Our target is the F5/8 type C domain-containing protein from a Nitrosopumilaceae archaeon.

Target sequence: MGGLALLRDVGAYIKAAIGSIPLSSLGGAAVNGPAINRLGFDSCVLHTAGGSATGSPTAQTLDAKLQESADGSTAWTDITGAAITQITADDSEAQVDVDLSGVKKFIRVVQTVVLTAGTSPEWPVSSVVILGGASQVPA

Starting binder, which is the first running best: DDDDEEEDFEEVLKAYIALMKAGGSSDKLEEFIDAQDDFLDKNPHMKPLNEFYKEFKKMSGKVNKEAIKVFFRNFRAIFEIIKKQ

This is the structural model for those sequences.
């Protein structure tokens, strides 16, 4: 649905996109979210959240950042300043405002969980990207 | 007029709290889903939130309480950002 917004319909000016699905993470390698076409939006918010870790890890970290790509498949590079302050505790969230001026067509979330020690630890985590700053309103 | 959506959101929050108190029970999960449906029906200008919510509905029978907590944090963050516009 991309029609022109009604008077109080902000849908034409804002788009929320899944950065990562809220699934348990076993930690370790970075997890790449889906490619998000950002054309038409000059800013976004990256919002990342973590639930309660299981398995009694002695430390937990959650990092999230945005990357950009021209084709949405290859040559992903970090967007300067597009990283949350690291999350290190249960039931926590963080977000960062990101300027997309000059950023390539596609962006994605890269999310990394590290869980230290414990017994088969897992931590449910999720990110969303909320696009804004519309440069053109669809008719 | 803006405060109406905040009042409507209170019902979603109540259902979420009840769900967490009930340990993520299936009955309370259904009530939480119904509350979100009702909120979005009453507030059609929240289209970006509705699009995000559709993904949760697909997963709702497959996720545990901790994943629901993370979903709700994302849901609330989207609501607050839309409200500020």
């Amino acid at each position: 649905m991309g029609g022109l917004a009604l008077l109080r319909d902000v849908g034409a000016y804002i788009k929320a996109a899944i950065g990562s699905i809220p699934l348990s993470s076993l930690g370790g390698a970075a997890v790449n979210g889906p490619a998000i076409n950002r054309l038409g939006f000059d800013s976004c918010v990256l919002h990342t959240a973590g639930g309660s870790a299981t398995g009694s890890p002695t430390a937990q970290t959650l990092d999230a950042k945005l990357q950009e790509s021209a084709d949405g498949s290859t040559a992903w590079t970090d967007i300067t300043g597009a990283a949350i302050t690291q999350i290190t505790a249960d039931d926590s969230e963080a977000q960062v405002d990101v300027d997309l001026s000059g950023v390539k067509k596609f962006i994605r979330v890269v999310q990394t969980v590290v869980l230290t020690a414990g017994t088969s630890p897992e931590w449910p985590v999720s990110s969303v990207v909320i696009l804004g700053g519309a440069s053109q309103v669809p008719a | 007029d803006d405060d109406d959506e905040e009042e409507d959101f209170e019902e979603v929050l109540k259902a979420y709290i009840a769900l967490m108190k009930a340990g993520g029970s299936s009955d309370k999960l259904e009530e939480f889903i119904d509350a979100q449906d009702d909120f979005l029906d009453k507030n059609p200008h929240m289209k970006p939130l509705n699009e995000f919510y559709k993904e949760f509905k697909k997963m709702s029978g497959k996720v545990n309480k901790e994943a629901i907590k993370v979903f709700f944090r994302n849901f609330r963050a989207i609501f607050e950002i839309i409200k500020k516009q």

All the structures and effects I describe come from computation on modelled interfaces; none has been measured in an experiment.

If the binder is given P48F and R73N, it will likely bind the target much worse. In the running best, the binder's P48, on the third helix, touches the target's G11, I14 and K15. R73, on the fourth helix, has a salt bridge with E93, a hydrogen bond to the backbone of D91 and contact with A49. The model can't place this mutant reliably, so we can't read its new contacts. One plausible reason for the drop is that asparagine is uncharged and can't replace arginine's salt bridge, but P48F may matter just as much. The running best stays as it was.

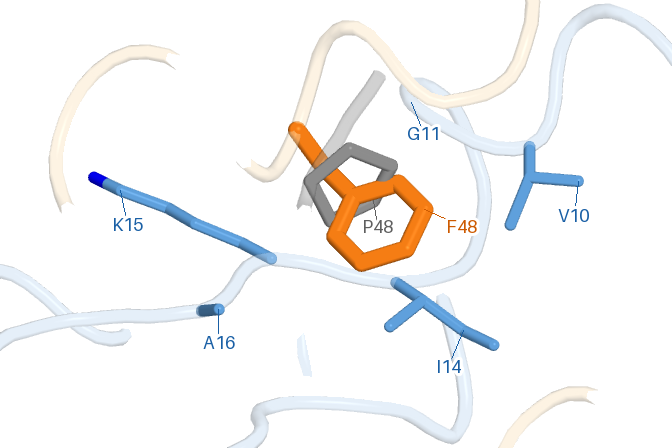
Close-up of P48F, with the old side chain in gray, the new one in orange and the target's V10, G11, I14, K15 and A16 in blue. Dashes in these pictures mark polar contacts in a single prediction; a bond that most other predictions lack is treated as absent in the text.

Next, the binder is changed by H45F and A77D. What follows for binding is, by prediction, a large impairment. Position 45 lies in a loop and only grazes the target with either residue. A77, on the fourth helix, rests against the target's H47. D77 keeps that contact and adds a hydrogen bond to H47, but it also brings a negative charge close to E93. Repulsion between those two acids may outweigh the new bond. Nearby, the binder's R73 gains a salt bridge with D91 and loses its contact with A49. Neither mutation is kept.

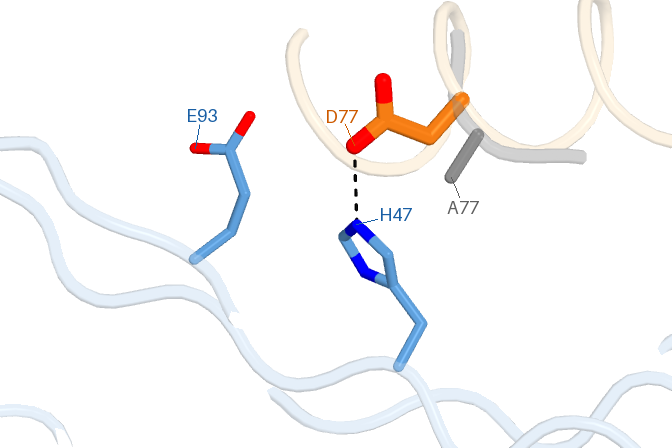
Close-up of A77D beside the target's H47 and E93.

Against the target, the variant with K69F and A77L is predicted to perform much worse than the running best. K69 sits on the fourth helix, with a salt bridge to the target's D91 and a hydrogen bond to S52. A77 is again the small residue against H47. This mutant has no dependable modelled position either, so only the old contacts can guide us. Phenylalanine has no charge to offer D91, which may explain part of the loss, though A77L can't be ruled out. We go back to the running best.

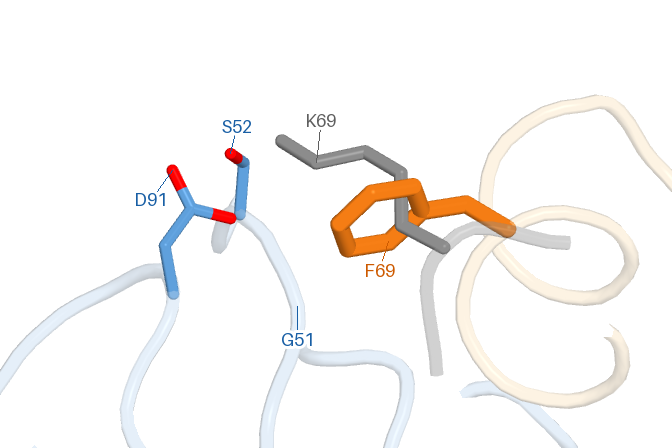
Close-up of K69F near the target's G51, S52 and D91.

For P44A, E66Q and A77S, the binding outlook is likely negative. P44 is in a loop and touches nothing steadily, before or after. S77 still meets the target's H47. The visible change is at position 66 on the fourth helix: E66 hydrogen-bonds to S52, both side chain and backbone, and touches S52 and P124, while Q66 keeps only P124. Glutamine does remove a negative charge lying close to D91, yet that relief doesn't rescue the mutant. Losing the S52 hydrogen bonds is a reasonable suspect. Elsewhere, the binder's I82 lets go of V10. The running best holds.

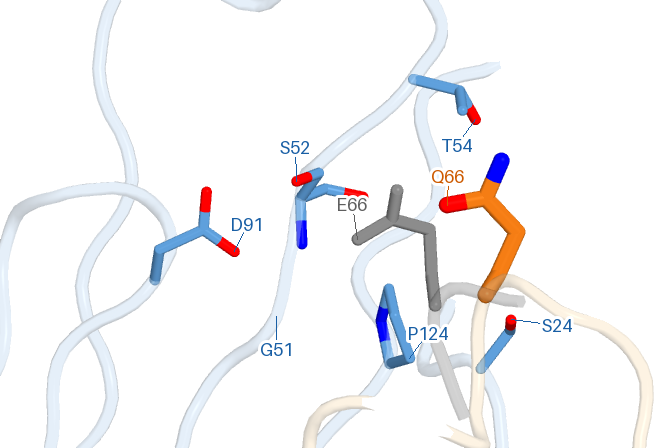
Close-up of E66Q, with the target's S24, G51, S52, T54, D91 and P124.

Carrying I78L, I81V and Q85E, the binder is predicted to form an interaction with the target that is much weaker than that of the running best. I78 and I81 are on the fourth helix, facing a nonpolar part of the target. L78 keeps A16 and I130 but loses V128; V81 keeps I130 but loses V45. At the end of the chain, E85 still touches I14, as Q85 does. The binder's R76 also loses its salt bridge with E93. Reduced nonpolar contact may contribute, but we can't separate the three mutations. None is carried forward.

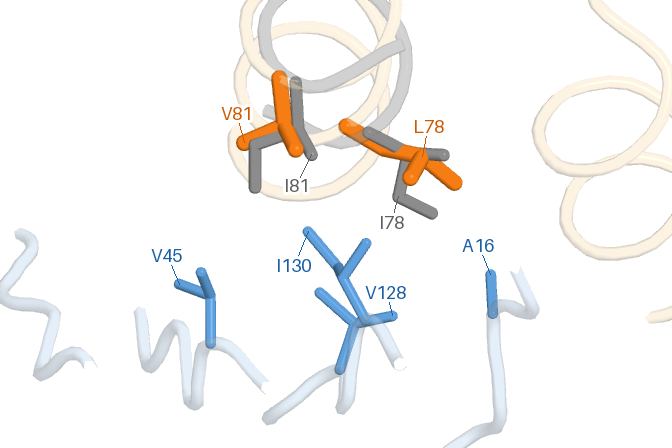
Close-up of I78L and I81V, with the target's A16, V45, V128 and I130.

If the binder is given P48T and K69E, it will likely bind the target worse. T48 looks respectable: it hydrogen-bonds to the backbone of the target's I14 and touches I14, K15 and A16, though G11 is lost. E69 hydrogen-bonds to S52, including its backbone. But where K69 had a salt bridge with D91, E69 puts a negative charge beside it, and that repulsion is the likeliest cost. The binder's E66 also gives up its hydrogen bond to the S52 backbone. The running best is unchanged.

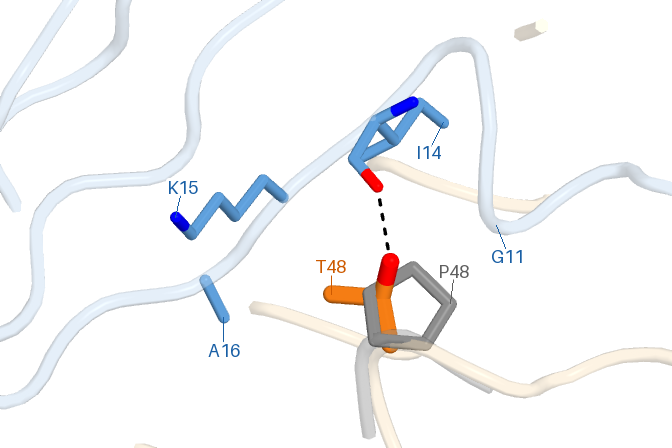
Close-up of P48T, with the target's G11, I14, K15 and A16.

The binder is changed by P48G and F71L. What follows for binding is a predicted enhancement, so both mutations are carried forward in a new running best. G48 has no side chain, and the old contacts with the target's G11, I14 and K15 disappear. In their place, the binder's backbone at 48 hydrogen-bonds to the backbone of A16. L71, on the fourth helix, just brushes S126, where F71 had no steady contact. Meanwhile, E66 loses its contacts with S52 and P124, and K69 loses its hydrogen bond to S52. On balance these contacts don't account for the gain, and we can't say which mutation earns it.

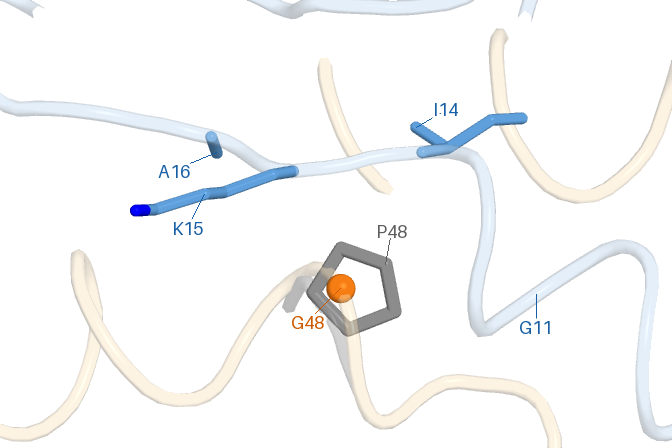
Close-up of P48G, with the target's G11, I14, K15 and A16.

Against the target, the variant with E51M, V70M and Q85Y is predicted to perform much worse than the running best. E51, on the third helix, lies at the edge of contact with K15 and A16. V70, on the fourth, nestles among the target's A49, G50, P124, V125 and S126. Q85 touches I14. The mutant's placement is too uncertain to interpret. Methionine is longer than valine, so it may not fit the space at 70, but two other mutations come with it. All three are dropped.

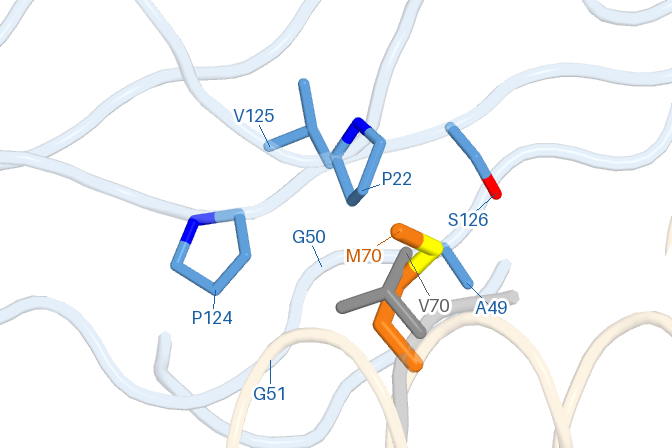
Close-up of V70M, with the target's P22, A49, G50, G51, P124, V125 and S126.

For H45Q and F52Y, the binding outlook is likely negative. Position 45 has no steady contact in either form. F52, on the third helix, sets its aromatic ring against the target's I18 and V128; Y52 keeps V128 and loses I18. The binder's R73 picks up contact with D91. Tyrosine's extra hydroxyl is polar and may gain little beside nonpolar residues, but that's a modest explanation, and H45Q is there too. The running best stays.

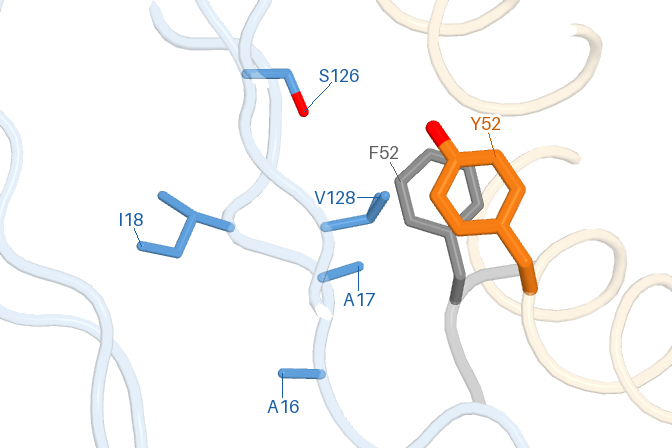
Close-up of F52Y, with the target's A16, A17, I18, S126 and V128.

Carrying F52Y, R73L and F75Q, the binder is predicted to form an interaction with the target that is weaker than that of the running best. This time Y52 keeps both I18 and V128 and adds A16. Position 75, on the fourth helix, has no steady target contact either way. L73 still touches A49 but can't make R73's salt bridge with E93, and that lost charge pairing is a sensible suspect. The binder's R76 forms its own salt bridge with E93, and E66 regains P124, yet the prediction still falls. We keep the previous design.

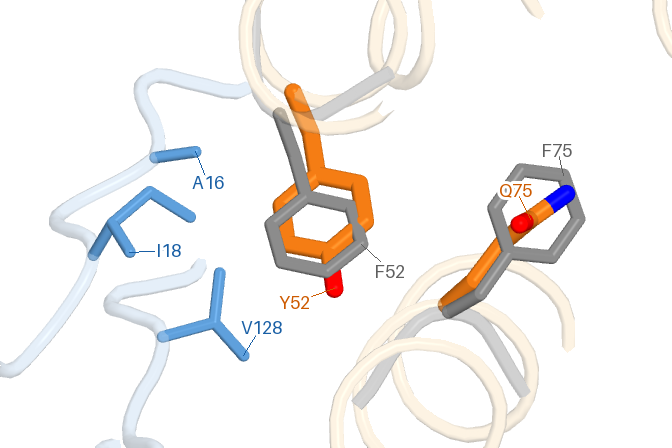
Close-up of F52Y and F75Q, with the target's A16, I18 and V128.

If the binder is given N74T and A77T, it will likely bind the target much worse. N74, on the fourth helix, hydrogen-bonds to the target's H47 and S126 and touches S126 and V128. T74 retains only V128. T77 still meets H47, as A77 does. The whole binder shifts in the model, and R73 trades its contact with A49 for a hydrogen bond to the backbone of G50. Losing N74's two hydrogen bonds may be a large part of the trouble, though A77T isn't cleared. Neither mutation stays.

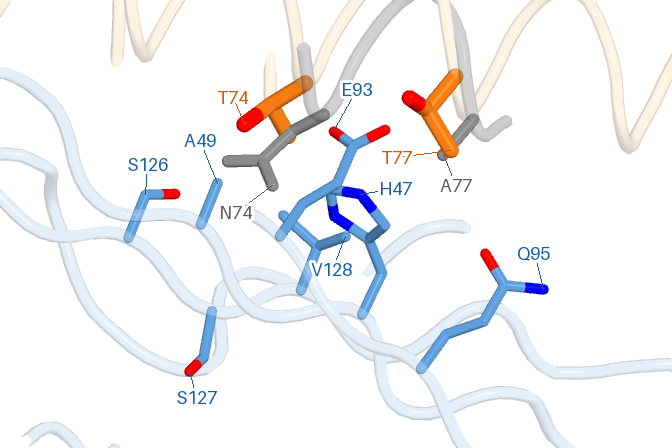
Close-up of N74T and A77T, with the target's H47, A49, E93, Q95, S126, S127 and V128.

The binder is changed by F52V, N74R and A77V. What follows for binding is, again by prediction, a large impairment. The running best has F52 against I18 and V128, N74 hydrogen-bonded to H47 and S126, and A77 against H47. No reliable arrangement of the mutant is available to compare. Valine is smaller than phenylalanine and has no ring, so it probably offers less nonpolar surface at 52. How the loss divides among the three mutations is unknown, and the running best remains.

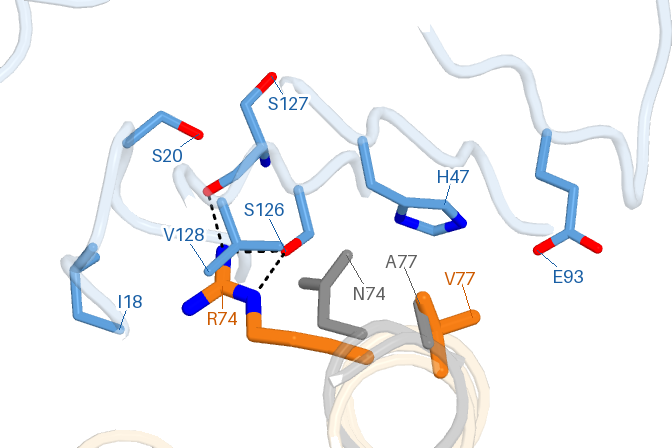
Close-up of N74R and A77V, with the target's I18, S20, H47, E93, S126, S127 and V128.

Against the target, the variant with N50Q, N74H and I81V is predicted to perform better than the running best, and all three mutations are carried forward. Position 50, on the third helix, has no steady contact before or after. V81 keeps both V45 and I130. H74 keeps the hydrogen bonds to the target's H47 and S126, adds one to the S126 backbone, and also touches H47, T48 and S127. Histidine is polar like asparagine but has a larger, aromatic side chain, which may explain its wider reach. E66 regains S52 and P124, while G48's backbone bond to A16, V70's contact with V125 and I78's contact with V128 are lost.

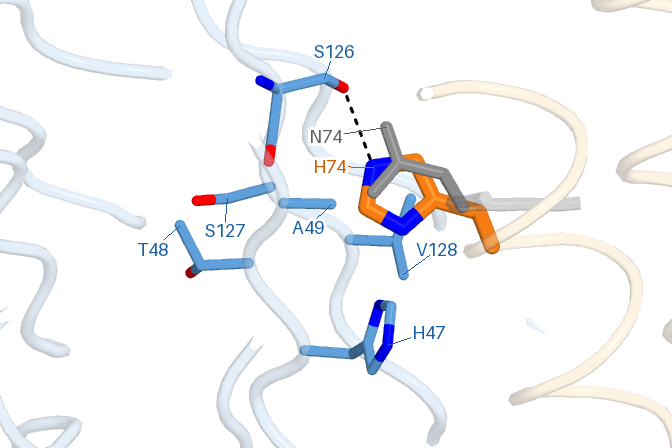
Close-up of N74H, with the target's H47, T48, A49, S126, S127 and V128.

For V70L and Q85Y, the binding outlook is likely strongly negative. L70 touches P22, A49, G50, P124 and V125, losing only S126, so its contacts alone don't explain the fall. Q85 had a hydrogen bond to the backbone of the target's G11; Y85 merely skims R8. E66 loses a hydrogen bond to S52, and H74 loses the one to the S126 backbone. K69 gains a hydrogen bond to S52 and R76 a salt bridge with E93. The lost hydrogen bonds may outweigh those gains. The running best is untouched.

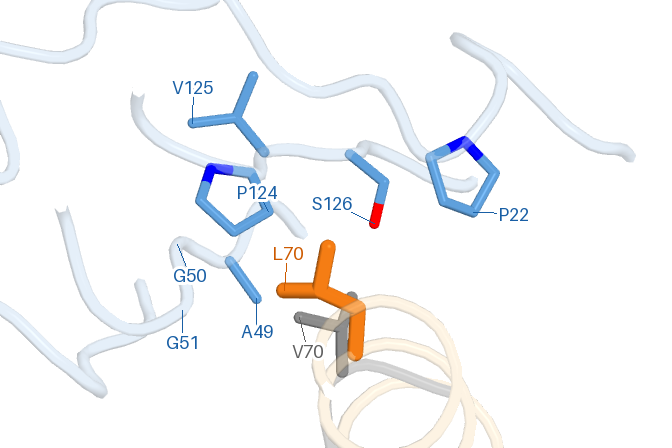
Close-up of V70L, with the target's P22, A49, G50, G51, P124, V125 and S126.

Carrying F52Y, A67K and H74N, the binder is predicted to form an interaction with the target that is weaker than that of the running best. Y52 touches I18 as well as V128. K67, on the fourth helix, gains a hydrogen bond to the target's S24, where A67 only skimmed P124. N74 keeps its bonds to H47 and S126 but loses the S126 backbone bond and the contacts with H47, T48 and S127. Asparagine's smaller side chain may be the weak point. None of the three is kept.

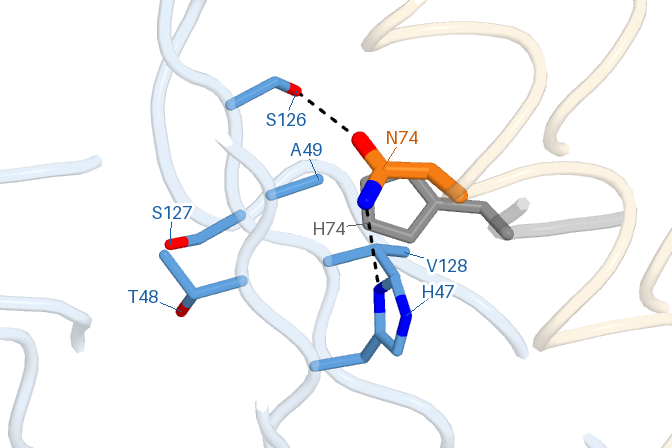
Close-up of H74N in the mutant with F52Y and A67K, with the target's H47, T48, A49, S126, S127 and V128.

If the binder is given M59I, A67K and H74N, it will likely bind the target worse. M59, on the third helix, touches the target's I18; I59 only grazes I21. K67 now skims P22, L23 and P124 without a firm contact. N74 loses the same histidine contacts as in the previous mutant. V70 gains P124 and V125, while E66 loses P124. The smaller side chain at 74 may again contribute, alongside M59I. We return to the running best.

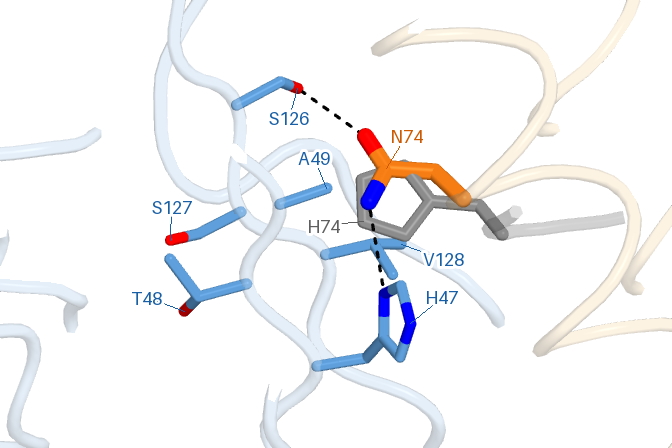
Close-up of H74N in the mutant with M59I and A67K, with the target's H47, T48, A49, S126, S127 and V128.

The binder is changed by F52Y and A67K. What follows for binding is, by prediction, no net effect. Y52 swaps V128 for I18, K67 touches L23, and E66 loses P124. These small exchanges may simply cancel out. The comparison is useful, though: add H74N to this pair and we have the earlier mutant that was predicted to be worse. In that setting, then, the cost belongs to losing histidine at 74. With no gain here, the running best stays.

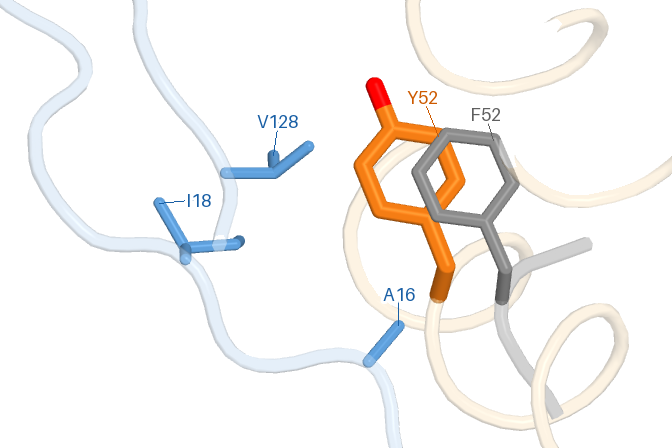
Close-up of F52Y, with the target's A16, I18 and V128.

That leaves the design carrying P48G, F71L, N50Q, N74H and I81V as the overall best, predicted to bind far better than the starting binder.

Final binder: DDDDEEEDFEEVLKAYIALMKAGGSSDKLEEFIDAQDDFLDKNPHMKGLQEFYKEFKKMSGKVNKEAIKVLFRHFRAIFEVIKKQ

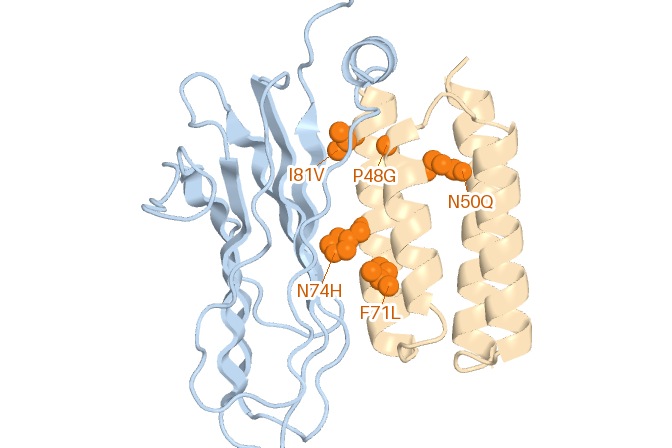
The whole final complex, with the target in pale blue, the binder in pale orange and the side chains that differ from the start as orange spheres.

So what does this target want from a binder? The predictions favor a fourth helix that carries most of the interface. At 74 they favor histidine, a polar aromatic that bonds to H47 and S126; asparagine is the weaker substitute, and the mutants with threonine or arginine there fare much worse. At 77, keep alanine against H47: every mutant with something else does worse, though only ever in company.

Around the target's acids, D91 and E93, the predictions favor positive charge, with lysine at 69 and arginine at 73. Avoid adding acids there. E66 is the exception worth keeping, since it bonds to S52. At 70, valine suits the surface around A49 and G50, and both mutants with longer side chains do much worse, although position 85 changed each time.

Nonpolar side chains belong at 78 and 81, facing I130 and its neighbors; valine is acceptable at 81 in the best design. On the third helix, 52 wants an aromatic near I18 and V128, with phenylalanine the safe choice and tyrosine at best equal. Methionine at 59 also looks worth keeping. Glycine at 48 appears in the best design, but its own share of the gain is unresolved.